# Side-chain swaps in a minibinder against a DUF2147 protein

The binder covered a patch of strands and loops on a DUF2147 domain-containing protein from Nitrobacteraceae, where exposed leucines and valines lay near several basic side chains. All structures and effects on binding reported here were computed, and none was measured.

Target sequence: MLIAGTTGALAQSKKPDDIVGIWESDNLKIDMFNAGPEYNARLLWGDKVVEADGKTFKLDAHNPDPSLRSRSLKGIVLIKGLTWKDGKYTGGTLYDGRSGQSYNCDAEVAEGELRLRGYVGVSLLGRTVVFRRASAASGSKS

Starting 68-residue minibinder: MEYEDWDREELRELLEYFRSPEGFEQFKRSLKLIAYAEDDPELLNKSEDEYRRRFDEYEEYVIRRLAQ

The two are predicted to dock like this:
């Protein structure tokens, strides 16, 4: 619940850079970064975008741009254009290399979670994927 | 067949969406997004008529809710 007497504390992002960093779900790992006035994400790993060896990324074979179809999906910028406004990130696009489709994308950061919502036209018919911060890539040991 | 607990403003937004010229095509893309997100190949491979039927069912539901 809301904490009485604390203005603006609604378990939302308090600073624009709160979204920055490496985030993971069971199926996907992304690197969210500051790209100037907006936030983007690059693809680090995903169970549906690697080959049977679990490591080699598939090609971007379904991309609507034929000149991009021979590129690896590794490290592509799959989220672009998220803009911080009133504690939320809106106006982004999400590219899904499995289908070659692009979607609208909004995001929230709260309580150690990143909630990415993908949708087409209206967010009410979208889906949200929940991520948690990954351990630091080179500094943490389990 | 779960319906979200949309309020009246959300229902009006949905009705505008269903009645827009691009509403059906956008709805099909929404279902395909869901199919990939849920790993649901049956939903992904439905016929045009099945997608149209689902679209109509959602629109009818929204209309009923707004009419009370």
């Amino acid at each position: 619940m809301l904490i009485a007497g604390t203005t603006g504390a609604l378990a939302q992002s308090k600073k624009p850079d709160d979204i920055v960093g490496i985030w993971e779900s069971d199926n996907l790992k992304i690197d969210m970064f500051n790209a100037g006035p907006e936030y983007n994400a690059r693809l680090l790993w995903g169970d549906k975008v690697v080959e049977a060896d679990g490591k080699t990324f598939k090609l971007d074979a379904h991309n609507p741009d034929p000149s991009l179809r021979s590129r690896s999906l590794k490290g592509i910028v799959l989220i672009k254009g998220l803009t911080w406004k009133d504690g939320k990130y809106t106006g982004g696009t999400l590219y899904d290399g499995r289908s070659g489709q692009s979607y609208n994308c909004d995001a929230e950061v709260a309580e150690g979670e990143l909630r990415l919502r993908g949708y087409v036209g209206v967010s009410l018919l979208g889906r949200t994927v929940v991520f948690r911060r990954a351990s630091a890539a080179s500094g943490s040991k389990s | 067949m779960e319906y979200e607990d949309w309020d009246r403003e959300e229902l009006r937004e949905l009705l505008e969406y269903f009645r827009s010229p691009e509403g059906f095509e956008q709805f099909k893309r929404s279902l395909k997004l869901i199919a990939y997100a849920e790993d649901d190949p049956e939903l992904l491979n439905k016929s045009e008529d099945e997608y149209r039927r689902r679209f109509d069912e959602y629109e009818e539901y929204v209309i009923r809710r707004l009419a009370q």

Binder helix 1 lay against the target loop running from Val120 to Gly126, while helix 2 reached target Tyr103, Arg127 and Arg98. Each variant was made from, and compared with, the best design so far, called the reference.

## 1. L33I, Y36F, A37S

With L33I, Y36F and A37S, predicted affinity was much lower. The binder shifted, and Phe36 lay against target Leu28, abandoning Tyr36's packing on target Arg98 and Ser99 and its backbone hydrogen bond to Arg98. Ile33 retained the leucine's contacts and added target Arg127, while Ser37 made only glancing contact. No single swap could be blamed.

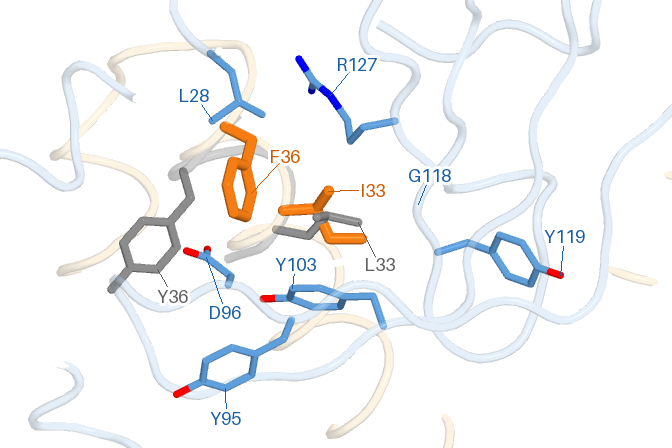
Y36F and L33I near target Leu28, Tyr103 and Arg127, with the old binder laid onto the new pose (old side chains gray, new ones orange, target residues blue). Each close-up shows one of several predicted models, with close polar atoms joined by dashes; a bond that most other predictions lack is treated as absent in the text.

## 2. L14Y

L14Y lowered predicted affinity. In helix 1, Leu14 had nestled against target Leu124 and Leu125, which the tyrosine only grazed. Binder Trp6 and Tyr17 also left Leu125, suggesting that the larger, polar-tipped ring disturbed a close hydrophobic fit.

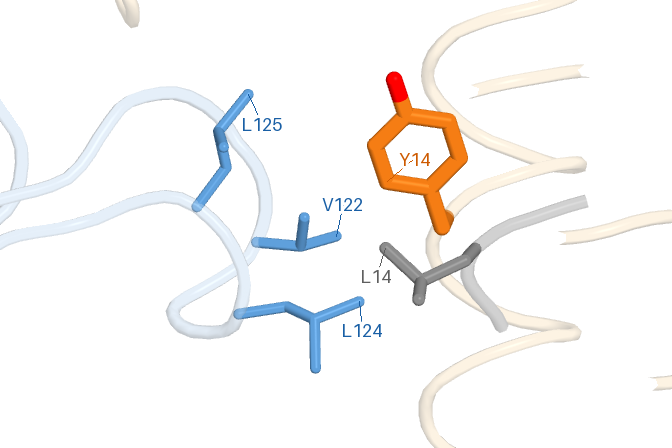
L14Y beside target Val122, Leu124 and Leu125.

## 3. Y36T

Predicted affinity was also lower with Y36T. Tyr36, in helix 2, had rested on target Arg98 and Ser99 and hydrogen-bonded to Arg98 through its backbone. Threonine lost that bond and merely brushed target Asp96 and Arg98, probably being too short to replace the ring.

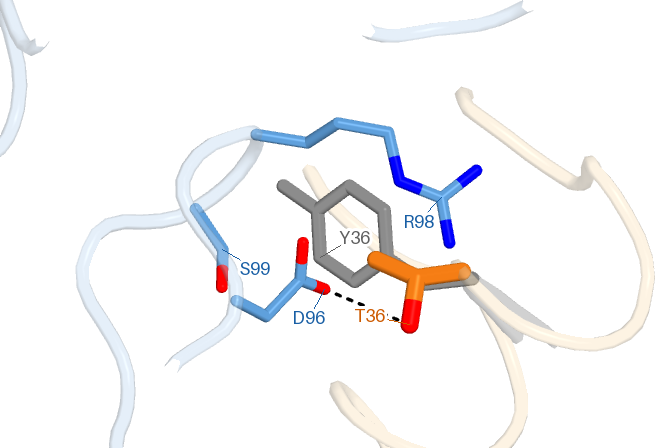
Y36T with target Asp96, Arg98 and Ser99.

## 4. L14K, I34V, Y36M

Combining L14K, I34V and Y36M gave much lower predicted affinity. No reliable pose emerged. Placing a charge beside the target leucines, shortening the side chain against target Arg127 and removing the ring at target Arg98 could each have contributed.

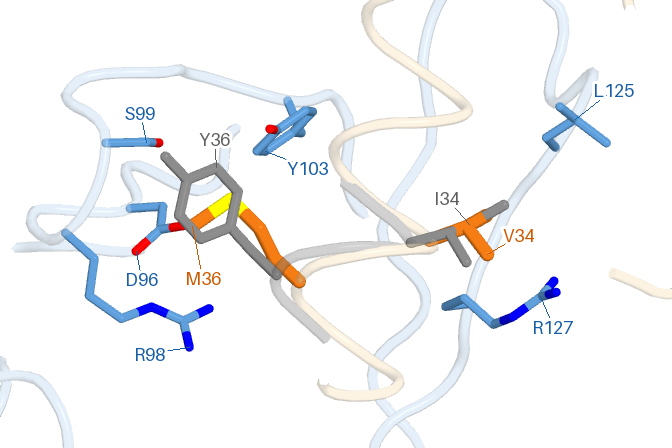
Y36M and I34V with target Arg98, Ser99 and Arg127.

## 5. Y17F, E38D, Y58W

Y17F, E38D and Y58W raised predicted affinity, and all three entered the reference. Phe17 kept the tyrosine's contacts with target Gly121, Val122 and Leu125, a nonpolar surface with little apparent need for a hydroxyl. The shorter Asp38 preserved the salt bridge to target Arg127 and also packed against it. In helix 4, Trp58 reached target Leu125, where tyrosine had made no lasting contact.

Nearby, binder Ser30 gained a hydrogen bond to the backbone of target Val120, and binder Phe18 drew back from Leu125. The benefit could not be assigned to one swap.

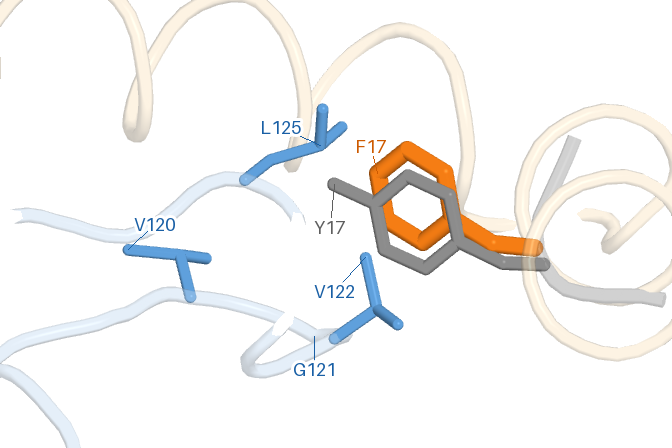
Y17F against target Gly121, Val122 and Leu125.

## 6. F18M, L33E, I34W

For F18M, L33E and I34W, predicted affinity was far lower. The binder could not be placed with confidence. Phe18 had only skimmed target Leu125, but Leu33 had lain on target Tyr103, Gly118 and Tyr119, where burying a carboxylate would probably be costly. Tryptophan may also have crowded target Arg127.

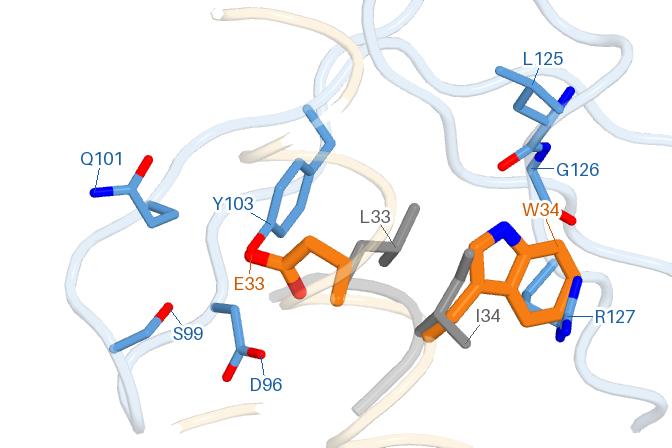
I34W and L33E near target Tyr103 and Arg127, with the variant laid onto the earlier design's pose.

## 7. E10A, L14M, I34E

E10A, L14M and I34E together sharply lowered predicted affinity. Glu10 and Leu14 had both touched the target's leucine-bearing loop, and Ile34 had touched target Arg127. An acid might seem suited to that arginine, but without a dependable pose the swaps could not be judged separately.

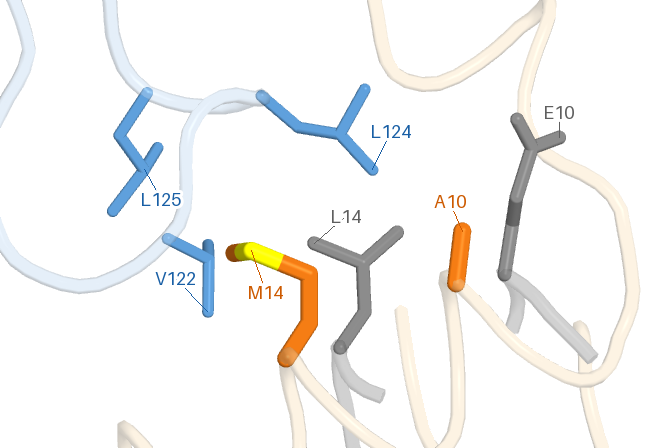
L14M and E10A with target Val122, Leu124 and Leu125.

## 8. I34H

Predicted affinity was higher with I34H, which was carried forward. Isoleucine had simply packed against target Arg127. Histidine did the same and added hydrogen bonds to the backbone of target Leu125 and Gly126, which a hydrocarbon side chain cannot make. Binder Met1 also reached Leu125. These gains apparently outweighed the loss of binder Ser30's hydrogen bond and some packing by binder Leu14 and Leu33.

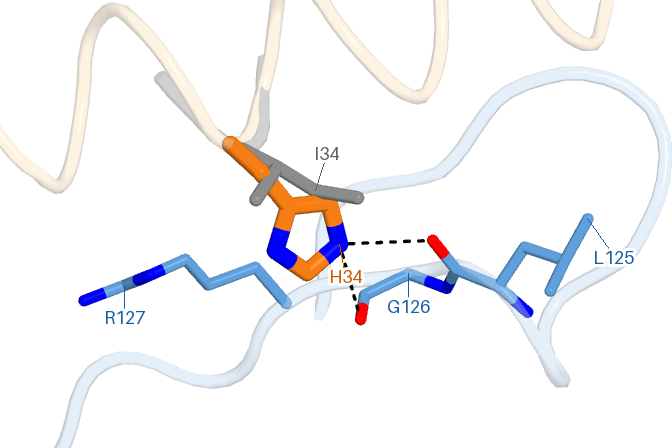
I34H beside target Leu125, Gly126 and Arg127.

## 9. F27I

F27I led to much lower predicted affinity. No credible pose was found, although Phe27, in helix 2, had hardly reached target Leu125. Its target contacts did not explain the result; the ring may instead have supported the binder's own fold.

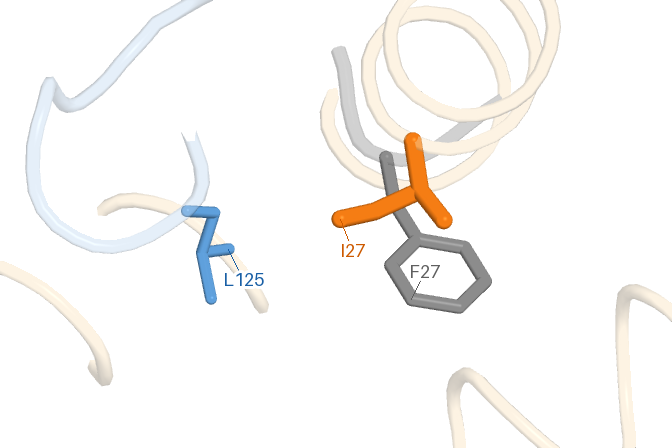
F27I near target Leu125.

## 10. E13I

E13I left predicted affinity about the same and was not retained. In helix 1, glutamate had touched target Val122 and Leu124, whereas isoleucine touched only Leu124. Greater hydrophobicity here brought no evident advantage.

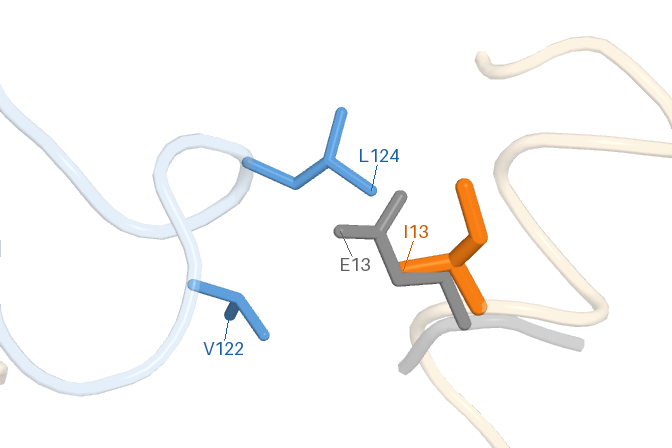
E13I with target Val122 and Leu124.

## 11. L14Y, R29L, L33S

The variant bearing L14Y, R29L and L33S had far lower predicted affinity. Its pose was unresolved. L14Y had already been unfavorable alone. In addition, Leu29 could not reproduce the arginine's hydrogen bond to the backbone of target Ser102, and Ser33 offered little to cover target Tyr103.

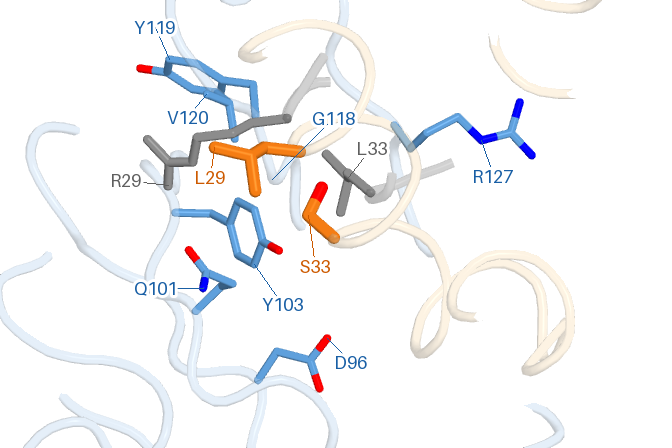
R29L and L33S with target Tyr103, Tyr119 and Val120.

## 12. M1V, F18L, H34Y

Predicted affinity was much lower after M1V, F18L and H34Y. Val1 lost the methionine's packing on target Leu125, while Leu18 remained as marginal as the phenylalanine. Tyr34 still touched target Arg127 and kept the hydrogen bond to Leu125, but lost the one to target Gly126. Binder Trp6 also slid from Leu125 to Leu124. Poorer coverage of this loop was a plausible cause, though no swap was isolated.

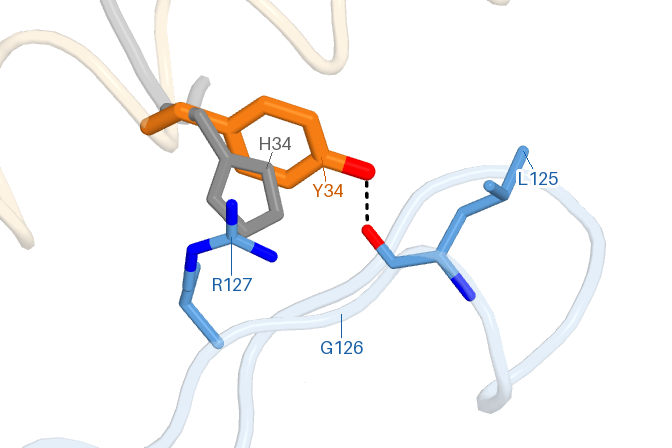
H34Y beside target Leu125, Gly126 and Arg127.

## 13. L14T

On its own, L14T made predicted affinity much lower. Threonine touched target Val122 instead of Leu124 and Leu125, and binder Met1 and Trp6 both lost Leu125. Since a smaller and a larger replacement had each been unfavorable, leucine's shape and nonpolar character appeared to organize this cluster.

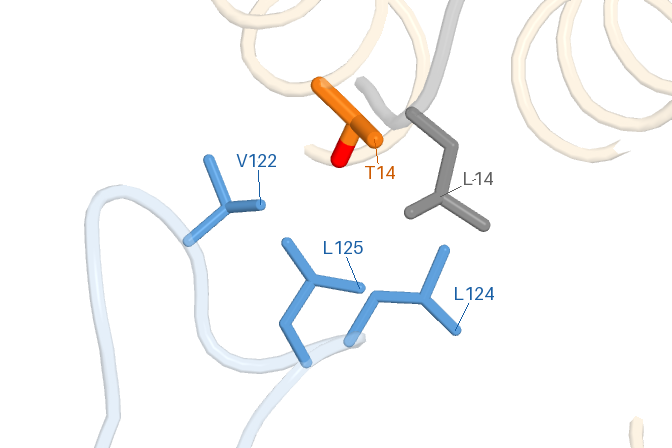
L14T with target Val122, Leu124 and Leu125.

## 14. D38K

D38K produced a large drop in predicted affinity. The salt bridge from Asp38 to target Arg127 disappeared, lysine found no stable partner, and the binder shifted. Reversing the charge probably turned attraction into repulsion.

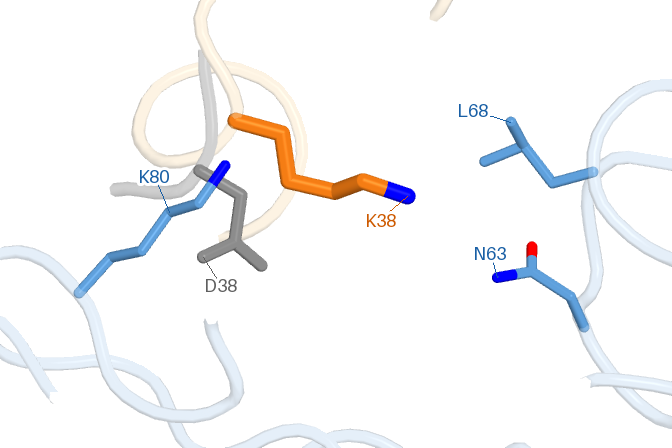
D38K with target Asn63, Leu68 and Lys80, with the old binder laid onto the new pose.

## 15. R29M

Predicted affinity was essentially unchanged by R29M, so the reference kept arginine. Methionine preserved this helix 2 position's packing on target Val120 but gave up the hydrogen bond to the backbone of target Ser102. That bond therefore seemed dispensable.

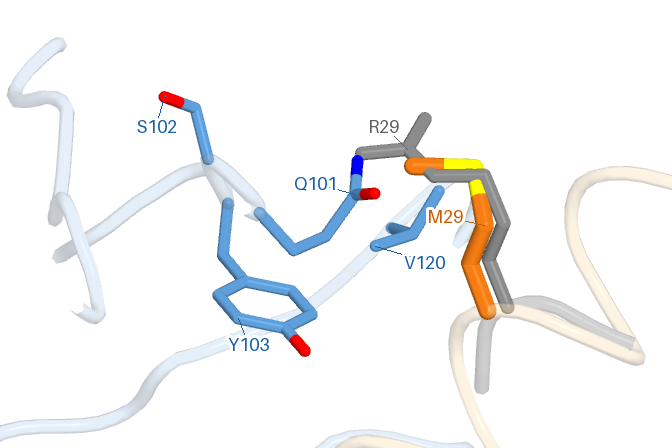
R29M near target Ser102 and Val120.

## 16. L33M

L33M gave higher predicted affinity and joined the reference. By this stage Leu33 packed only on target Tyr103. Methionine also covered target Gly118, Tyr119 and Gly126, probably because its longer, flexible chain could settle into the space left by the glycines. Binder Ser30 gained a hydrogen bond to the backbone of target Leu125, and binder Gln26 reached target Gly121. Binder His34 exchanged its hydrogen bond to Gly126 for one to target Arg127.

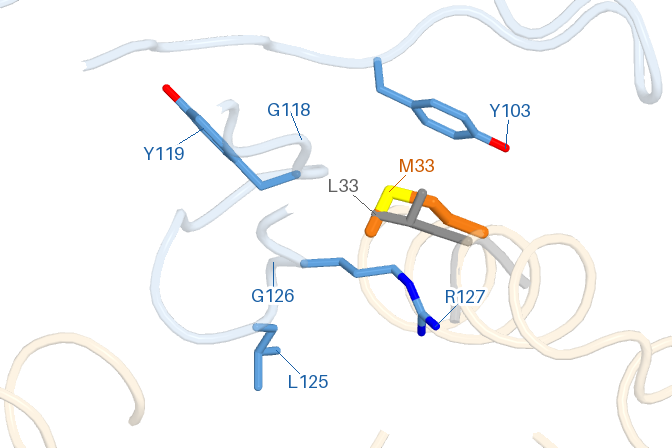
L33M against target Tyr103, Gly118, Tyr119 and Gly126.

## 17. E13H

With E13H, predicted affinity held steady, and the swap was not adopted. Histidine touched target Val122 and Leu124 just as glutamate had, again suggesting a tolerant position.

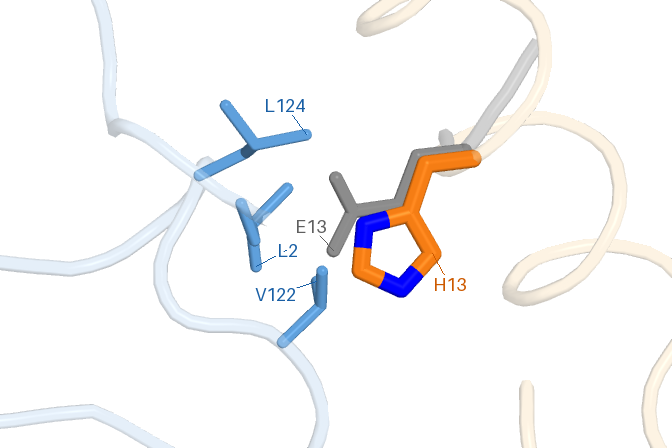
E13H beside target Val122 and Leu124.

## The final design and the target's preferences

Variant 16 was the best overall, carrying Y17F, L33M, I34H, E38D and Y58W. Its predicted affinity was much higher than that of the starting design, and its interface was modelled with confidence.

Final sequence: MEYEDWDREELRELLEFFRSPEGFEQFKRSLKMHAYADDDPELLNKSEDEYRRRFDEWEEYVIRRLAQ

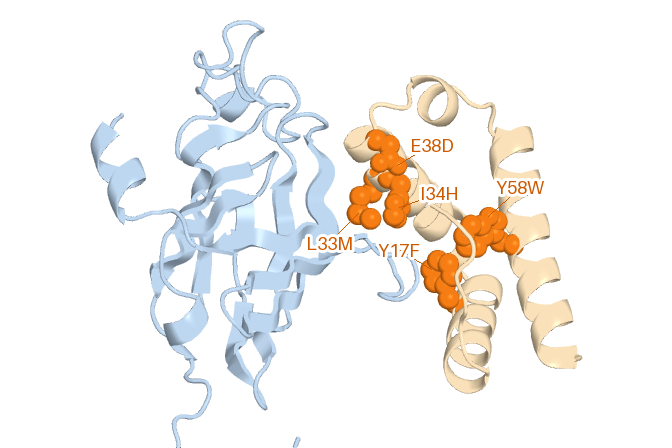
The final complex, with the target pale blue, the binder pale orange and side chains that differ from the start shown as orange spheres.

The predictions favored a close hydrophobic fit around target Val122, Leu124 and Leu125. Binder Leu14 was central, joined by Met1, Trp6, Phe17 and Trp58, although the last two were introduced only in combination. Along helix 2, they favored flexible, nonpolar methionine at position 33 over target Tyr103 and the glycines, and histidine at 34 to hydrogen-bond with the loop backbone. Tyrosine at 36 suited the target's Arg98 loop, and an acid at 38 complemented target Arg127. Binder Asp39, never varied, formed salt bridges with target Lys48 and Arg98.

Binder positions 13 and 29 tolerated the single swaps tried. The predictions argued against tyrosine or threonine at 14, trimming Tyr36 to threonine, a positive charge at 38, and replacing Phe27 with isoleucine, even though that ring scarcely met the target.